# Fitting a minibinder to a sulfur carrier protein

How can one small protein complement a surface that mixes oily side chains, charged groups and exposed backbone? Nonpolar patches need a close fit, while polar groups need partners to make up for the water they lose. This is the problem posed by the molybdopterin synthase sulfur carrier subunit from Arcobacteraceae, faced here by an 88-residue minibinder. All structures and binding effects described here are computed, not measured.

Target sequence: MAKVYIPRTLRLFTNGDFEIILGGEKISDVVSNLVGKYQDLENYIFTNEGRLKSFVNIYLNEEDIKRLDNLETKVYDDDKILLVPSITD

Starting binder: SDDEDEEELLKYLEKLKKMKDAEDVYKVVKKIIKKFKKNPKDKKNKKIVKKIIEQLIKFIFKQLAHGKIDEAVKKLYDSVDTLIELLQ

The two are predicted to dock like this:
């Protein structure tokens, strides 16, 4: 299972939880499981059409998933995933 | 002056690349926040702060890889949010 780290900005929606252990074979599975556990996160993470919003960046083991396979990026046991709010102009 | 602020932020960025202790890094990040708050709309300073954020994310992952999930690392991650808020 992977460890997902929640930024301060979003911890209101995870009951203050900083580290969350979630299953999933790829980033899309892990993020869907996160929203399944904390439903109030849905509007910050997914569009109404189920695509990833641009409001949050996802890092897997020091790499932004945009530099990997995005939502199809494979996740292995003990991987670390950081959610980081995006900088909007 | 704005040129002095830019140089100081660049020096902080280079210092962060070499540091290993999370509490020491947090002390530097507090100085960065204080400096940047004085003129958060300056384009040159914003560019450097974006690089500082990327360096902090790398540092946080290095701490997590060593199994360090402590208050210092959490404060650094919180500081990333603070810097992002100032950039908006």
């Amino acid at each position: 299972m992977a460890k997902v780290y929640i930024p301060r900005t979003l911890r209101l929606f995870t009951n203050g939880d900083f580290e969350i252990i979630l299953g999933g074979e790829k980033i899309s599975d892990v993020v869907s499981n996160l929203v399944g556990k904390y439903q109030d996160l849905e509007n910050y993470i997914f569009t109404n059409e189920g695509r990833l919003k641009s409001f949050v960046n996802i890092y897997l083991n020091e790499e932004d998933i945009k530099r990997l396979d995005n939502l199809e990026t494979k996740v292995y046991d003990d991987d670390k995933i950081l959610l980081v709010p995006s900088i909007t102009d | 002056s704005d040129d002095e602020d830019e140089e100081e932020l660049l020096k902080y960025l280079e210092k962060l690349k070499k540091m290993k202790d999370a509490e020491d890094v947090y002390k530097v990040v507090k100085k960065i926040i204080k400096k940047f708050k004085k003129n958060p709309k300056d384009k040159k300073n914003k560019k450097i702060v974006k690089k500082i954020i990327e360096q902090l994310i790398k540092f946080i992952f290095k701490q997590l890889a060593h199994g360090k999930i402590d208050e210092a690392v959490k404060k650094l991650y919180d500081s990333v949010d603070t810097l992002i808020e100032l950039l908006q």

Each candidate makes one or two replacements in the running best, initially the starting binder, and is compared with it. Target residues are always labelled as such; all others belong to the binder.

## L64Q and V80I

L64, in helix 3, rests against target Y5 and K80, while V80, in helix 4, grazes target V84. What happens with glutamine at 64 and isoleucine at 80?

Result: The pair is predicted to weaken binding. Both keep their partners, but D81 loses contact with target P85. Neither replacement can be blamed individually.

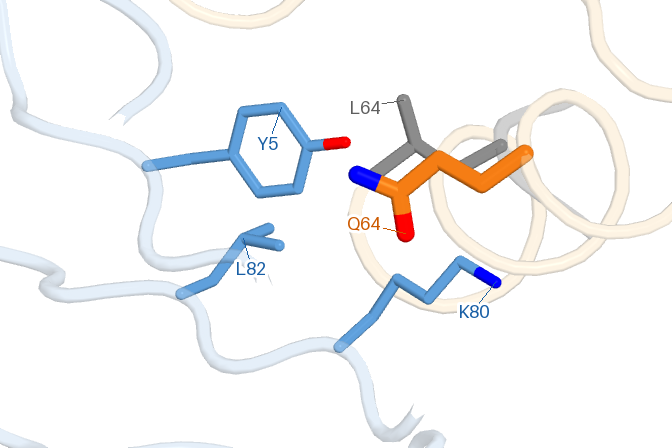
L64Q beside target Y5, K80 and L82, with the old side chain gray, the new one orange and target residues blue. These views use one predicted model apiece and draw its polar contacts as dashes; the description keeps to bonds found in a majority of the models.

## L64A

Can alanine alone stand in for L64 against target Y5 and K80?

Result: Binding is predicted to weaken. A64 still meets target K80 but not target Y5, suggesting that leucine's nonpolar reach matters.

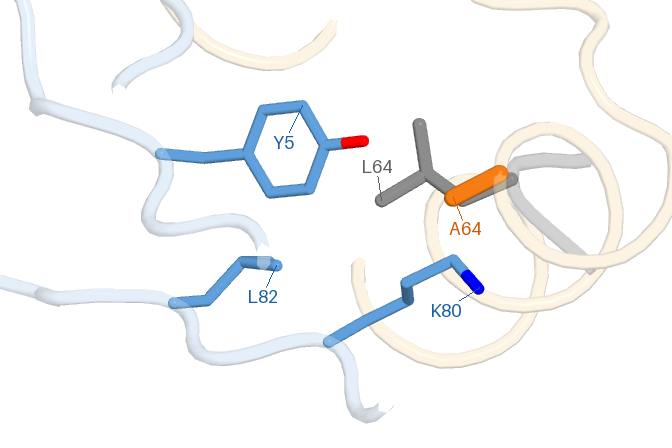
L64A with target Y5, K80 and L82.

## Q88N

The terminal Q88 hydrogen-bonds to the backbone of target S86 and T88, and to the target T88 side chain. What does a shorter amide do?

Result: Asparagine is predicted to strengthen binding, and this candidate becomes the running best. N88 keeps those bonds and also nestles against target I87 and T88, probably because its shorter reach makes a closer fit.

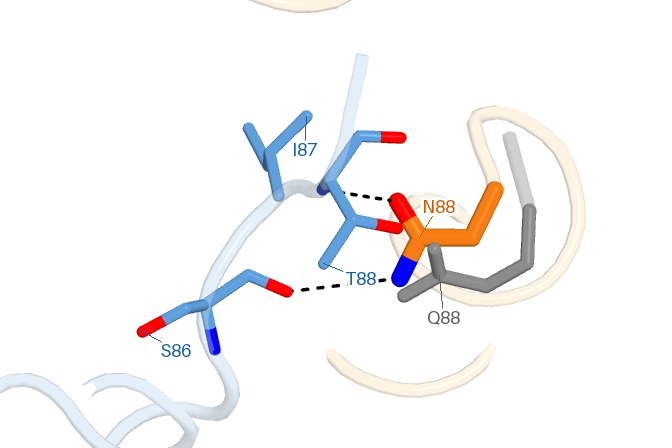
Q88N with target S86, I87 and T88.

## I84L

I84, in helix 4, lies against target P85 and I87. How does its isomer leucine compare?

Result: The replacement is predicted to weaken binding greatly. L84 keeps both partners, but D81 leaves target P85 and N88 loses its bond to target S86. Moving the side-chain branch may unsettle the neighbours.

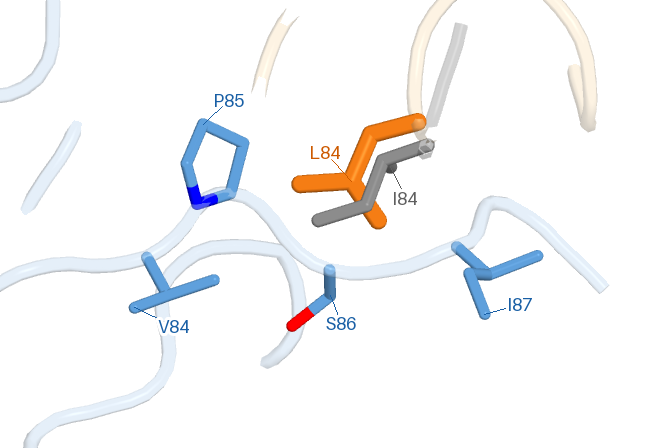
I84L with target V84, P85, S86 and I87.

## F61K

F61, in helix 3, spreads across target Y59, N61, E62, K80 and L82. Would lysine suit this mixed patch?

Result: Lysine is predicted to weaken binding. It touches target Y59 and E62, bonding to the latter's backbone, but abandons the rest. A thin chain probably cannot cover what the ring did.

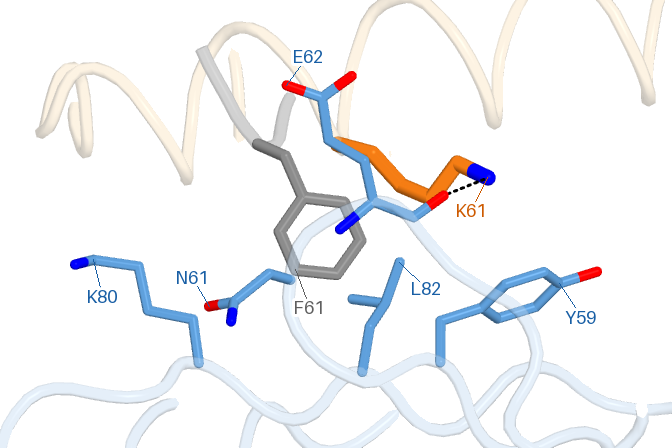
F61K with target Y59, N61, E62, K80 and L82.

## F61W and N88T

F61 covers that same patch, and N88 bonds to target S86 and T88. What follows from tryptophan at 61 and threonine at 88?

Result: Together they are predicted to weaken binding sharply. W61 bonds to target N61 but loses target Y59 and L82, while T88 gives up asparagine's hydrogen bonds. Either loss could be responsible.

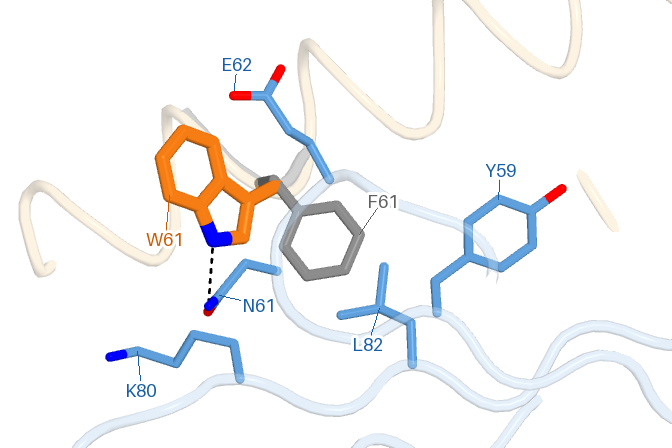
F61W with target Y59, N61, E62, K80 and L82.

## I57T

I57, in helix 3, sits against target Y59 and V84. How does the smaller, polar threonine fare?

Result: Predicted binding weakens substantially. T57 makes no lasting contact with the target, and L64 loses target K80. This spot appears to need nonpolar bulk.

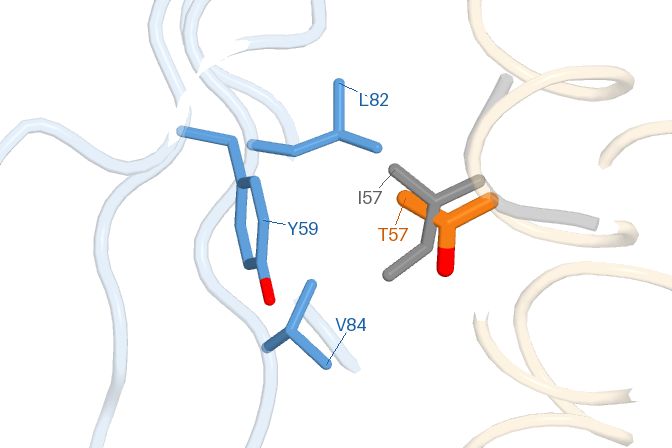
I57T with target Y59, L82 and V84.

## I84F

What if phenylalanine takes over from I84 against target P85 and I87?

Result: The ring is predicted to weaken binding greatly. It additionally reaches target V84 and S86, but N88 loses its backbone bond to target T88. Extra contact may come at the cost of crowding the target's tail.

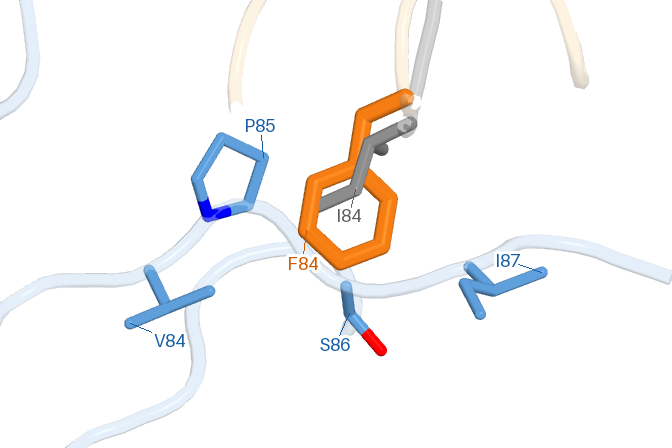
I84F with target V84, P85, S86 and I87.

## N88Y

N88 touches target I87 and bonds to target S86 and T88. What does tyrosine offer here?

Result: Binding is predicted to weaken severely. Y88 keeps only target I87, from which K50 and L87 both withdraw. The ring probably cannot reproduce the compact amide's bonding geometry.

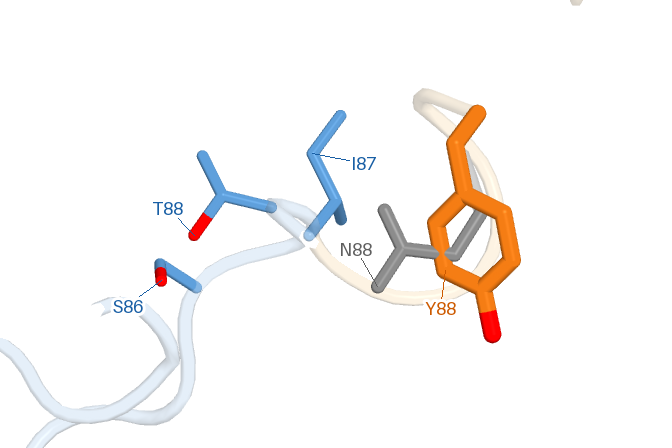
N88Y with target S86, I87 and T88.

## K74R and D78E

In helix 4, K74 leans on target F18 near the like-charged target R11. D78 touches target R8 and forms a salt bridge with target R11. What if arginine and glutamate supply the same charges?

Result: This candidate is predicted to weaken binding. Those contacts persist and E78 adds a backbone hydrogen bond to target R8, but D81 loses its bond to the target T9 backbone. The longer side chains may shift the helix, though their effects cannot be separated.

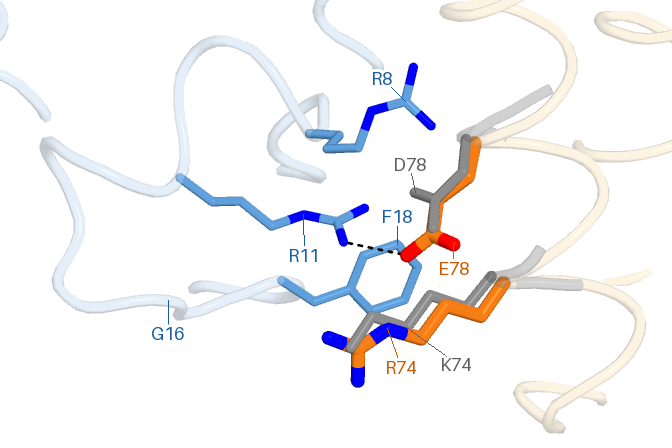
K74R and D78E with target R8, R11, G16 and F18.

## I69Q and L87M

The loop residue I69 contacts target F18, and L87, in helix 4, contacts target I87. How do glutamine at 69 and methionine at 87 perform?

Result: The combination is predicted to weaken binding. Q69 trades target F18 for a hydrogen bond to target E19, while M87 keeps its partner. These contacts do not single out a cause.

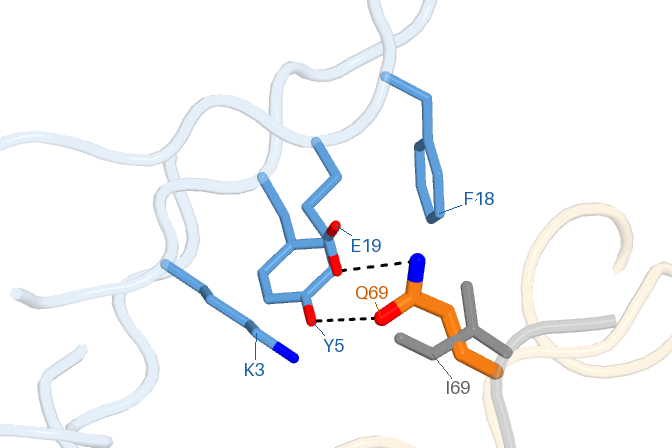
I69Q with target K3, Y5, F18 and E19.

## I84S

Can a small serine serve where I84 meets target P85 and I87?

Result: Serine is predicted to weaken binding by a wide margin. It hardly reaches either partner, and N88 loses its bond to target S86. Too little side chain seems to leave the target's tail unsupported.

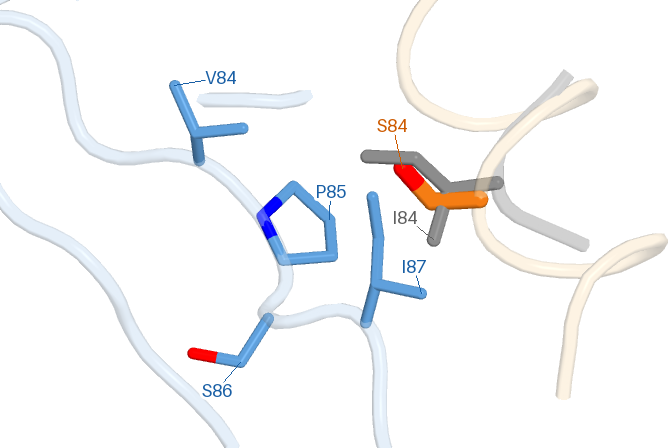
I84S with target V84, P85, S86 and I87.

## I69E and I84L

I69 touches target F18, and I84 touches target P85 and I87. What comes of pairing glutamate at 69 with leucine at 84?

Result: Predicted binding weakens greatly. E69 forms a salt bridge with target K3 and bonds to target Y5, but sits near the like-charged target E19. The losses at D81 and N88 seen with I84L alone recur, so leucine may be explanation enough.

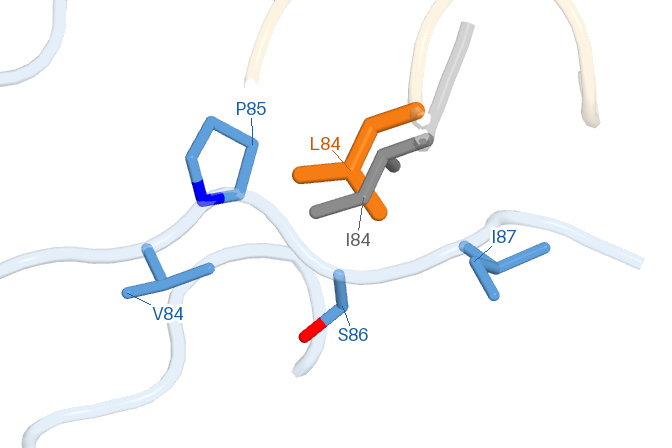
I84L with target V84, P85, S86 and I87.

## I84T

Threonine branches at its first side-chain carbon, as isoleucine does. How does it fare in place of I84 against target P85 and I87?

Result: It is predicted to weaken binding, though less than leucine, phenylalanine or serine. T84 keeps both contacts. The early branch probably preserves the fit, while the smaller nonpolar surface falls short.

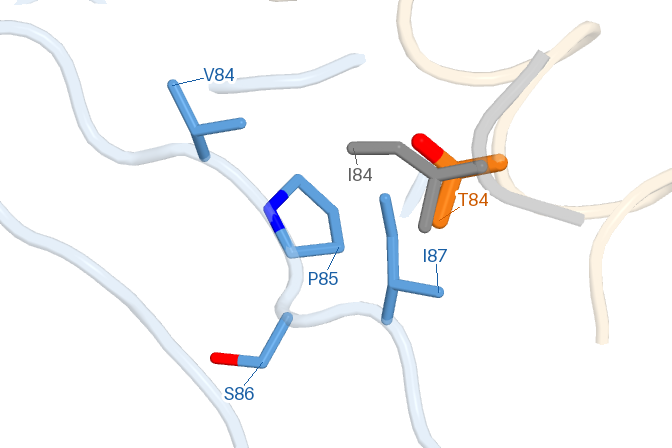
I84T with target V84, P85, S86 and I87.

## K46R and I69A

K46, in helix 3, only brushes target D89, while I69 rests on target F18. What do arginine at 46 and alanine at 69 bring?

Result: The pair is predicted to strengthen binding, and both join N88 in the running best. R46 forms a salt bridge with target D89, and A69 just skims target Y5, F18 and E19. The charge pair is a plausible reason, but neither replacement is tested alone.

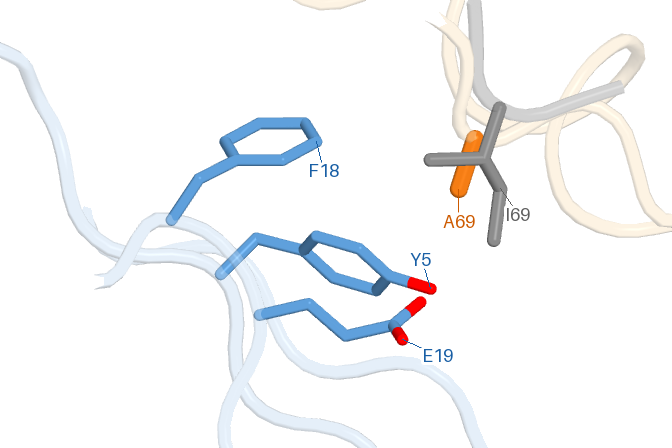
I69A with target Y5, F18 and E19.

## D81E

D81, in helix 4, bonds to the backbone of target R8 and T9 and touches both, along with target P85. What does a longer acid do?

Result: Glutamate is predicted to weaken binding. It keeps these contacts and adds a bond to the target T9 side chain, but I57 loses target V84. Accommodating the extra length may displace the binder.

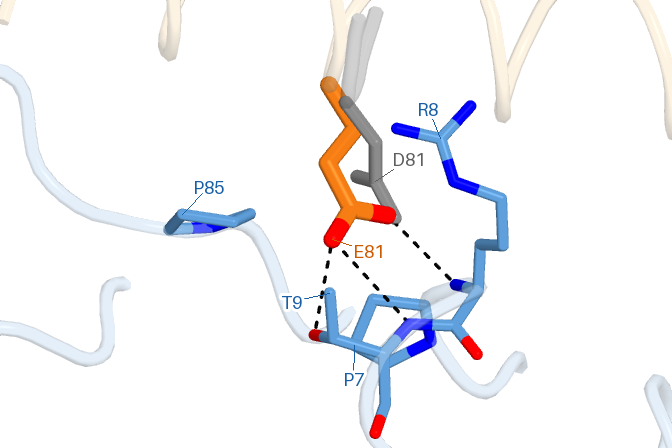
D81E with target P7, R8, T9 and P85.

## The overall best

The best design carries K46R, I69A and Q88N. It is predicted to bind much more strongly than the starting binder, and its interface is modelled with confidence.

Final binder: SDDEDEEELLKYLEKLKKMKDAEDVYKVVKKIIKKFKKNPKDKKNRKIVKKIIEQLIKFIFKQLAHGKADEAVKKLYDSVDTLIELLN

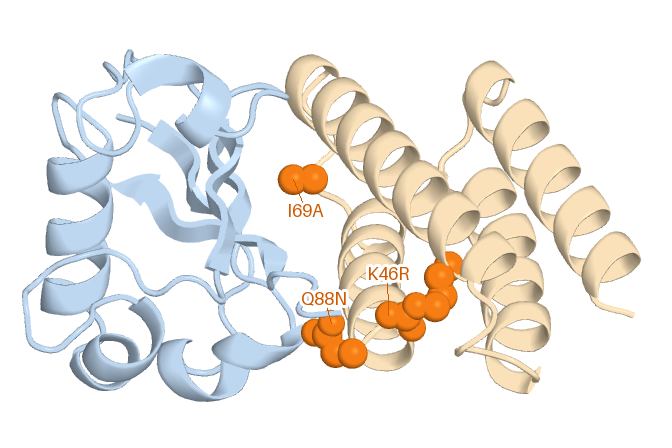
The final complex, with the target pale blue, the binder pale orange and the changed side chains as orange spheres.

## What this target wants

Against the target's strands, the predictions favor nonpolar coverage from I57, F61 and L64. Y77, never replaced, lies across target Y5, I6, P7, F18 and L82 and bonds to the backbone of target Y5 and L83.

Around target R8, T9 and R11, the models favor acids. D78 pairs with target R11, E85 pairs with target R8, and D81 binds the backbone, where aspartate is preferred to glutamate.

Along the target's tail, they favor isoleucine at 84 and the short amide of asparagine at 88. The best design also sets R46 and K50 against target D89, with alanine in the loop at 69.

The predictions argue against shrinking or polarizing the nonpolar anchors, reshaping position 84, and placing a large ring at 88. An added hydrogen bond or a wider contact is no guarantee of stronger predicted binding, especially when neighbouring residues lose their hold.